A tryptophan on a helix of the target, a NinB family protein from Xanthomonadales, sits at the center of this site. Around it are a histidine, a second tryptophan and a strand with backbone available for hydrogen bonding. Here we compare variants of a nanobody against that surface, with each step editing the best design so far, called the reference. All structures and outcomes come from computational predictions assessed at the interface, and none is measured.

The target: MKLATESDRTRFIAFVQGQPLPLDVDCKPWRKSRSNDQNAMLWAMYAPLAEHMGYDAEDVHEWMCGHFWGWKDIKVPKTPRNPEGLASVPMRSTTRDENGKRNVIDKATFSKFVEMVDRVAAQAGVFIPMREAA

The starting nanobody: QVQLVESGGGLVQAGGSLRLSCAASGFNFAIAIMGWYRQAPGKQRELVAAIMALSNTEYADFVEGRFTISRGNAKNTVYLQMNSLSVEDTAVYYCATLVPGRGGRQSRYWGQGTQVTVSS

Here is the predicted structure of the unmutated complex.
Amino acid sequence: MKLATESDRTRFIAFVQGQPLPLDVDCKPWRKSRSNDQNAMLWAMYAPLAEHMGYDAEDVHEWMCGHFWGWKDIKVPKTPRNPEGLASVPMRSTTRDENGKRNVIDKATFSKFVEMVDRVAAQAGVFIPMREAA
Amino acid sequence: QVQLVESGGGLVQAGGSLRLSCAASGFNFAIAIMGWYRQAPGKQRELVAAIMALSNTEYADFVEGRFTISRGNAKNTVYLQMNSLSVEDTAVYYCATLVPGRGGRQSRYWGQGTQVTVSS
Repeated sequence: MKLATESDRTRFIAFVQGQPLPLDVDCKPWRKSRSNDQNAMLWAMYAPLAEHMGYDAEDVHEWMCGHFWGWKDIKVPKTPRNPEGLASVPMRSTTRDENGKRNVIDKATFSKFVEMVDRVAAQAGVFIPMREAA
Repeated sequence: QVQLVESGGGLVQAGGSLRLSCAASGFNFAIAIMGWYRQAPGKQRELVAAIMALSNTEYADFVEGRFTISRGNAKNTVYLQMNSLSVEDTAVYYCATLVPGRGGRQSRYWGQGTQVTVSS
């Protein structure tokens, strides 16, 4: 549930006051909706692909960012299994640039990204029914 | 289990050509990112070329159009065609694959490598 107005807050307080104790409540700041519909659609596309691959949707998202923008190596602690001390991460994401600064990609780029996700899913044999919502 | 087996290395004279192959198994090749890396003595391992699931490619600047990465879908095999070789290309060449990782890390798997030696 989103509390967007003072009226919403007032109604929520009244609801809580009417509830028996003990009560478990979890509140967090609502994020701006500029990319909310795009995010919701994209994450719905990840669900069947993540299930097929056996990964979390967040892991799939990072994978798709690497597919779209390429990968870069970062320095990590050296170990016997990783004597070079390198790990691979996507060059950027849909919301952050190569330096990790917030930089949300535009509509045209997002559409190409979604098209890539759909094509990779098709190559994996995964049907994504949410295509027209993109 | 991920397996990567390189072949095609050897000794070649400067200006010559070699074709490296890497047979892959144990993962979904259709969505894999495949790559070739090299490591010369005393140097860090470096990317040579990568090929994505949709066959788009990336090359290191030092390749300068001399190498071509490709994939054979029917054989689960990635290739590196190396032309116009010079002594500076002498290294152990590694096939690598990136698969989705947990928490975005430690997803790269390596073959044992194949030696390429370019003599002048």

Numbering runs sequentially along each chain, with no antibody scheme. At the start, the nanobody's Ile33 in CDR1 and Leu98 in CDR3 lie against the target's central Trp63 and its neighbor Trp71.

The first step combines I33Y, L98Y and Q106S. Besides the tryptophans, Ile33 touches target His67 and Leu98 touches target Ser88, while Gln106 in CDR3 only grazes target Ala87. The variant ranks far higher and becomes the reference. All the new residues rest on Trp71, Tyr98 gains a backbone hydrogen bond with Trp63, and Ser106 pairs its backbone with that of Ser88. This pairing plausibly anchors CDR3 to the strand, though no single edit can take the credit.

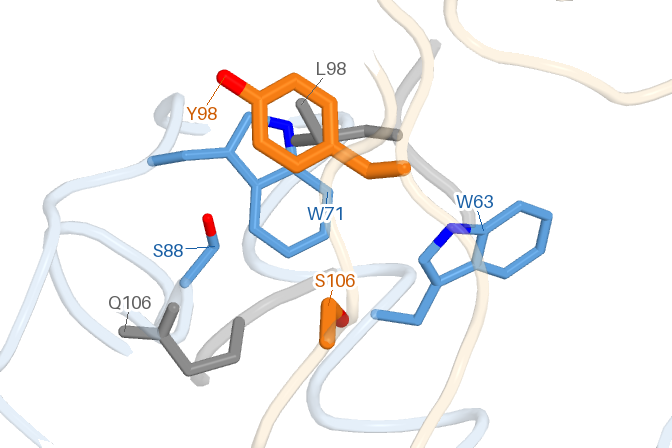
Q106S and L98Y beside target Trp63, Trp71 and Ser88, with the old binder laid onto the new pose, old side chains in gray, new ones in orange and target residues in blue. The close-ups each come from a single predicted structure, whose polar contacts are dashed; some don't hold up in repeat predictions, and the text doesn't count them.

Next, Y33I and Y98L restore the original residues, alongside M52D in CDR2. Both tyrosines lie on target Trp71, and Met52 hardly reaches target His67. This design ranks better and is carried forward. Ile33 and Leu98 each contact both tryptophans, Asp52 settles against His67, and nanobody Ala53 gains a backbone hydrogen bond to that histidine. The tyrosines are evidently dispensable, which hints that Ser106 mattered in the first step.

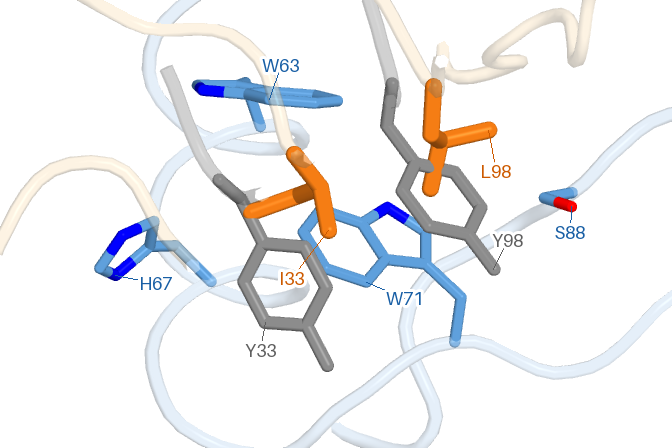
Y98L and Y33I with target Trp63, His67, Trp71 and Ser88.

A32F enlarges a CDR1 alanine that just brushes target Trp63. It ranks lower. Phe32 does reach the tryptophan, but nanobody Ile31, Pro100 and Arg102 lose hydrogen bonds to target Trp63, Tyr55 and Gly54, respectively. The ring probably makes room for itself by displacing its neighbors.

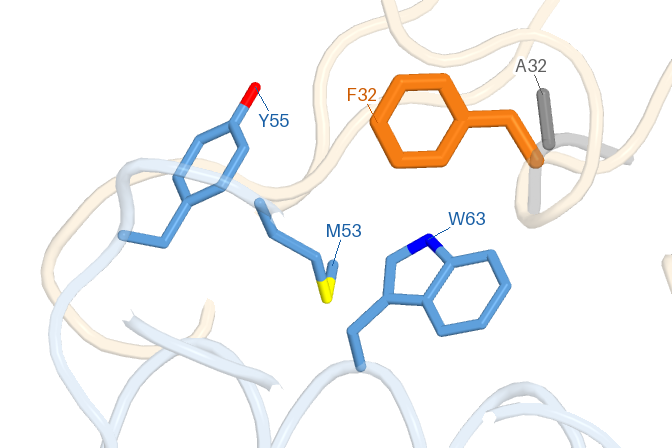
A32F near target Met53, Tyr55 and Trp63.

D52E, L98F and Y109F come together. Asp52 rests on target His67, Leu98 lies against the tryptophans, and Tyr109 in CDR3 has no consistent partner. The combination is computed to be strongly unfavorable. The nanobody can no longer be placed reliably, so there are no new contacts to read. Crowding by the larger residues at 52 and 98 is one possibility.

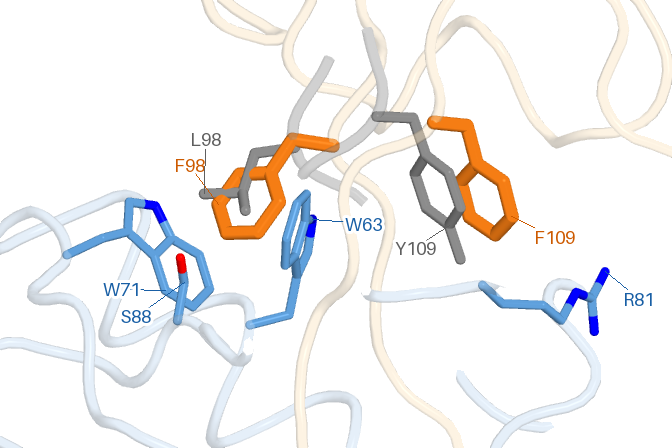
L98F and Y109F with target Trp63, Trp71, Arg81 and Ser88.

In CDR3, V99Y, G104R and S106H all add bulk. Val99 skims target Trp63, Gly104 has a backbone hydrogen bond to target Asp59, and Ser106 touches Trp63 while pairing with Ser88. The result ranks worse. Arg104 adds a salt bridge to target Glu62 and His106 spreads over both tryptophans, yet nanobody Ile31 loses its bond to Trp63 and Arg105 leaves target Ala87. The added contacts seem to cost some of the existing fit.

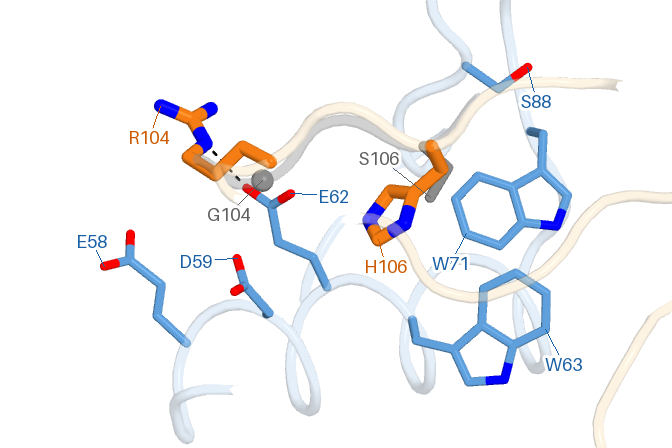
S106H and G104R among target Asp59, Glu62, Trp63, Trp71 and Ser88.

G104K alone replaces the glycine bonded to target Asp59. The ranking is essentially unchanged, and the reference stays. Lys104 gives up that bond and makes only glancing contact, while nanobody Arg105 picks up a salt bridge with target Glu62 and touches target Val89. Loss and gain may cancel.

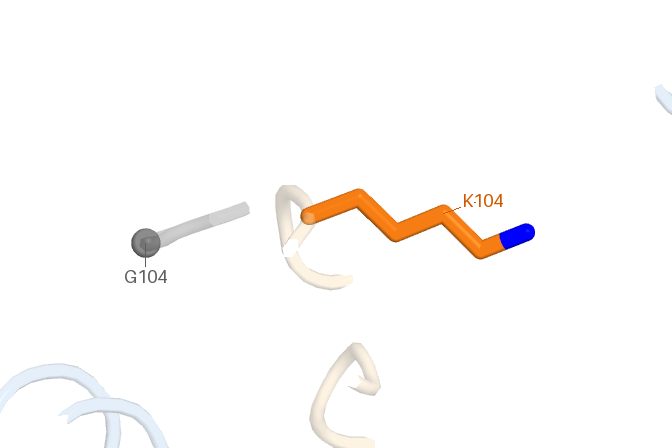
G104K, with the old binder laid onto the new pose and no target residue close enough to draw.

A30M, A53R and G101A alter each CDR. Ala30 is loosely near target Gln123 and Ala124, Ala53 nestles against target His67 and Val120, and Gly101 grazes target Tyr55 and Asp59. This variant ranks far lower, and its prediction gives no dependable arrangement of the complex. A long, charged arginine may not fit where the alanine sat, although the other edits could contribute.

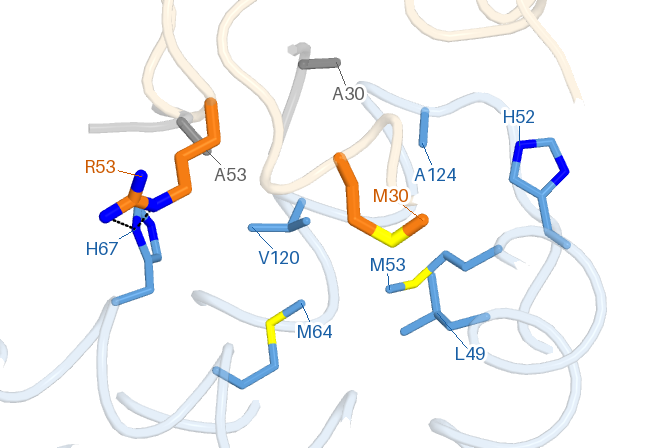
A53R and A30M with target residues including Met53, His67, Val120 and Ala124.

Another step joins A53V to R102G and R105L in CDR3. Ala53 sits as before, Arg102 lies along target Tyr55 and bonds to the backbone of target Gly54, and Arg105 touches target Ala87. Together they rank much worse. Val53 still touches His67 and Val120, and Leu105 still meets Ala87, but the hydrogen bond from position 53 to His67 disappears, as do those Arg102 contacts. Removing positive charge near the target's acidic Asp59 and Glu62 may also hurt.

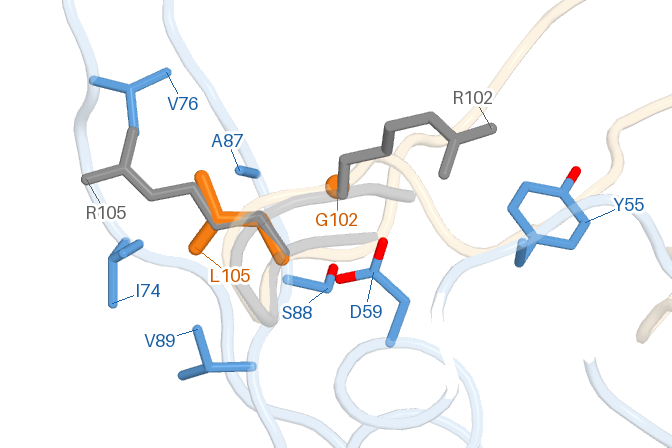
R105L and R102G with target residues including Tyr55, Asp59, Ala87 and Val89.

S107Y changes a CDR3 serine that has no lasting contact with the target. The edit is computed to be favorable, and this design becomes the reference. Tyr107 now lies against target Ala87, with no contacts lost elsewhere. Its broad ring likely covers that small nonpolar side chain, extending the interface right beside the backbone pairing.

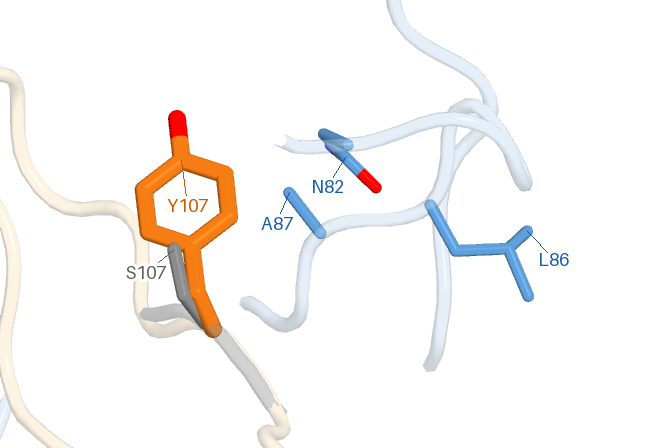
S107Y beside target Asn82, Leu86 and Ala87.

R105L, S106G and Y107K rewrite this stretch, where Arg105 and Tyr107 touch target Ala87 and Ser106 meets target Trp63 and Ser88. The design ranks far below the reference. Leu105 keeps Ala87 and Gly106 keeps the backbone pairing, but the glycine no longer touches Trp63 and Lys107 finds no stable partner. Lost side-chain packing and a floppier loop are plausible causes.

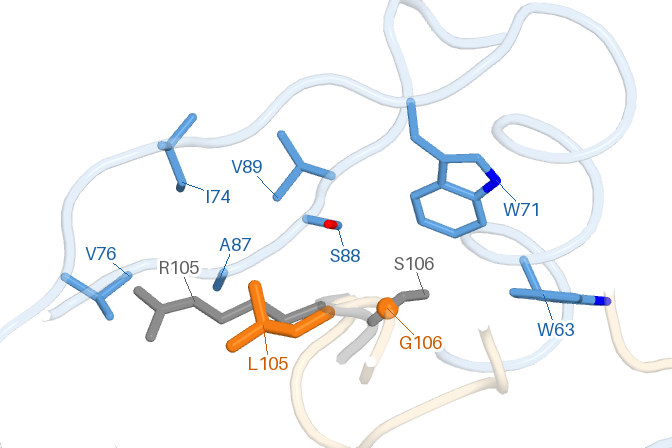
R105L and S106G with target residues including Trp63, Trp71, Ala87 and Ser88.

A32S, V99T and S106A change polarity with little change in size. Ala32 and Val99 lie at the fringe of target Trp63, while Ser106 sits against it. The variant ranks about level, so the reference is kept. Ser32 and Thr99 stay peripheral, and Ala106 preserves both the Trp63 contact and the pairing with target Ser88. The serine's hydroxyl appears to be optional.

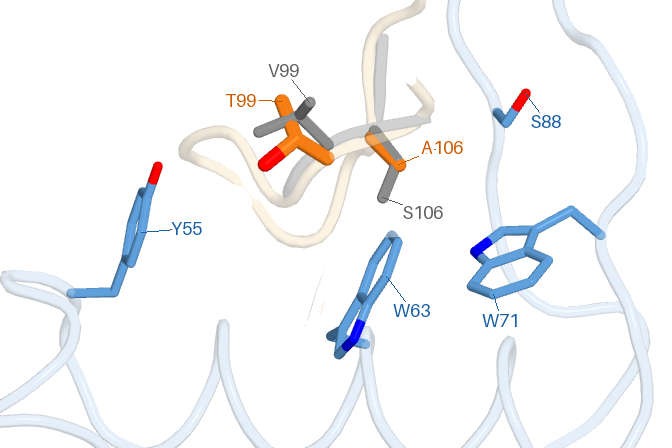
S106A and V99T near target Tyr55, Trp63, Trp71 and Ser88.

Then come G101H, R102Y and Y107I. In this reference, Gly101 and Arg102 only skirt the region around target Asp59, and Tyr107 covers target Ala87. The set proves strongly unfavorable in the computation. Ile107 touches target Asn82 and Ala87, the new rings hardly engage, and nanobody Ile31 loses its bond to target Trp63. Such modest shifts leave the size of the drop unexplained, though glycine's flexibility or arginine's charge could matter.

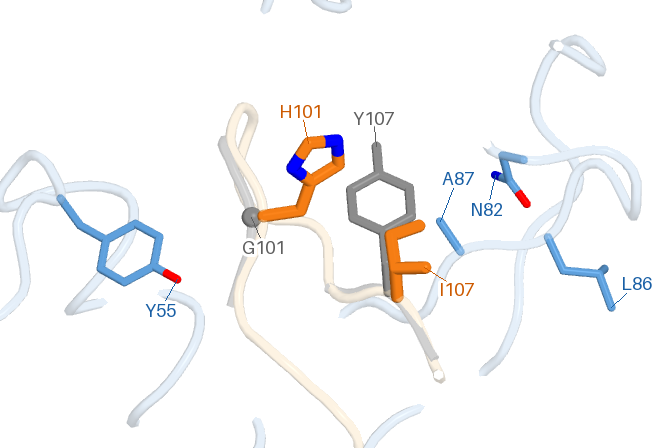
Y107I and G101H with target Tyr55, Asn82, Leu86 and Ala87.

V99T and S106A return, now with Y107R. Val99 is marginal, Ser106 rests on target Trp63, and Tyr107 on target Ala87. This time the design ranks lower. Ala106 holds the backbone pairing, but Arg107 makes no steady contact. Since the shared edits were tolerated alongside A32S, losing the tyrosine is the likeliest cause.

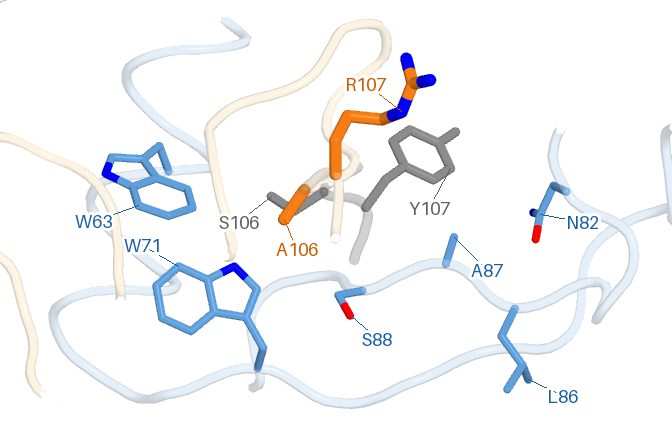
S106A and Y107R with target residues including Trp63, Trp71, Ala87 and Ser88.

N28F and I33P in CDR1 accompany Y107L. Asn28 scarcely meets target His52 and Met53, Ile33 lies on the tryptophans, and Tyr107 on target Ala87. The outcome is a far worse rank. Phe28 makes fuller contact, and Pro33 and Leu107 keep the old partners. However, nanobody Asp52 and Ala53 lose interactions with target His67, and the hydrogen bond from Ile31 moves there from Trp63. Proline's constrained backbone may reshape CDR1 and unsettle CDR2.

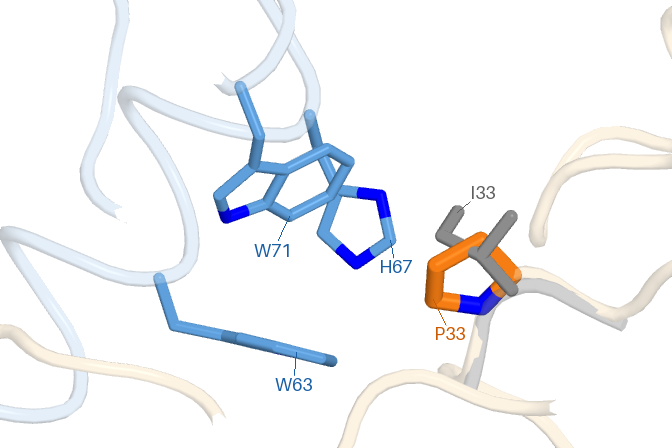
I33P beside target Trp63, His67 and Trp71.

D52H swaps only the nanobody aspartate that leans on target His67. It ranks worse. The new histidine makes little contact there, nanobody Leu54 also leaves His67, and Ala53 loses target Val120 while gaining a bond to target Gln123. CDR2 appears to slide, suggesting that a short acidic side chain suits the target histidine better than another ring does.

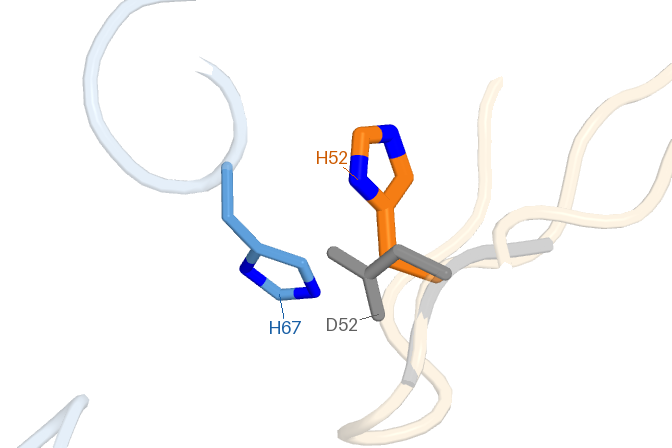
D52H next to target His67.

I33Y, R105M and Y107I replace the isoleucine on the target's tryptophans and the residues on target Ala87. The variant ranks much lower. Tyr33 only brushes Trp63, Met105 touches target Ala87 and Val89, and Ile107 shifts to target Asn82. Nanobody Ile31 and Ser106 lose their interactions with Trp63. Salt bridges form from nanobody Arg45 and Arg108 to target Glu84 and Asp73, but apparently cannot offset a loosened center.

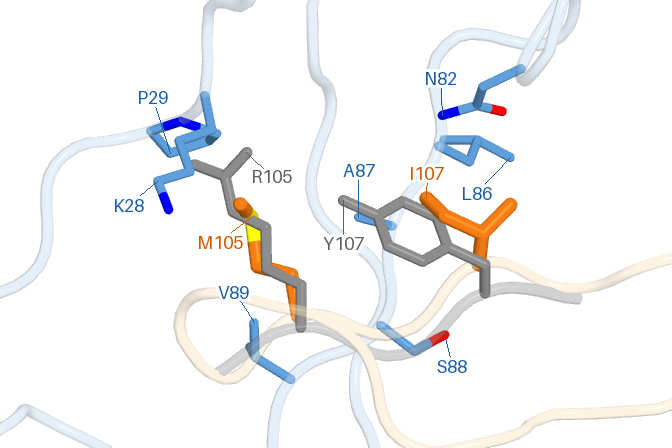
R105M and Y107I with target residues including Asn82, Leu86, Ala87 and Val89.

The best design overall is the one from the S107Y step. It differs from the start by M52D, Q106S and S107Y, ranks far higher, and has a confidently predicted interface.

Its sequence: QVQLVESGGGLVQAGGSLRLSCAASGFNFAIAIMGWYRQAPGKQRELVAAIDALSNTEYADFVEGRFTISRGNAKNTVYLQMNSLSVEDTAVYYCATLVPGRGGRSYRYWGQGTQVTVSS

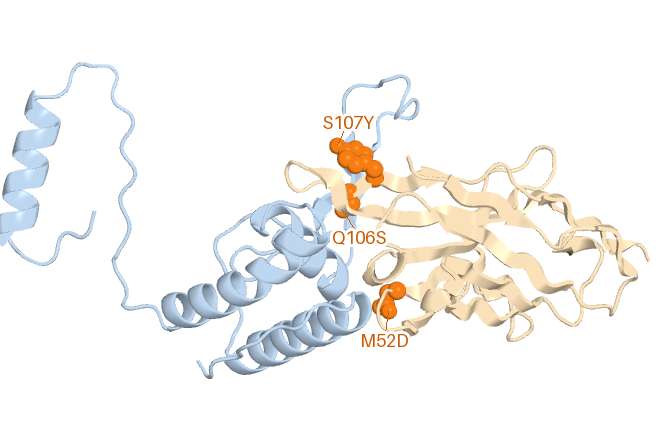
The whole final complex, with the target in pale blue, the nanobody in pale orange and side chains that differ from the start as orange spheres.

For this target, the predictions favor a binder that fits closely around Trp63 and Trp71, with aliphatic side chains at nanobody positions 33 and 98 and a backbone hydrogen bond from Ile31. Against target His67 they favor compact residues, aspartate at 52 and alanine at 53. CDR3 does best with a small residue at 106, serine or probably alanine, that touches Trp63 while pairing with target Ser88, and with tyrosine at 107 over target Ala87. Its Pro100, Gly103 and Gly104 supply backbone hydrogen bonds to target Tyr55 and Asp59.

The predictions disfavor phenylalanine at 32 and histidine at 52. Combinations that enlarge Ala53, put proline at 33, or remove Arg102, Arg105 or Tyr107 also rank lower, though the blame cannot be assigned to single edits. Extra contacts, even salt bridges, are not expected to improve binding when they come at the expense of the fit around the target's Trp63 and His67.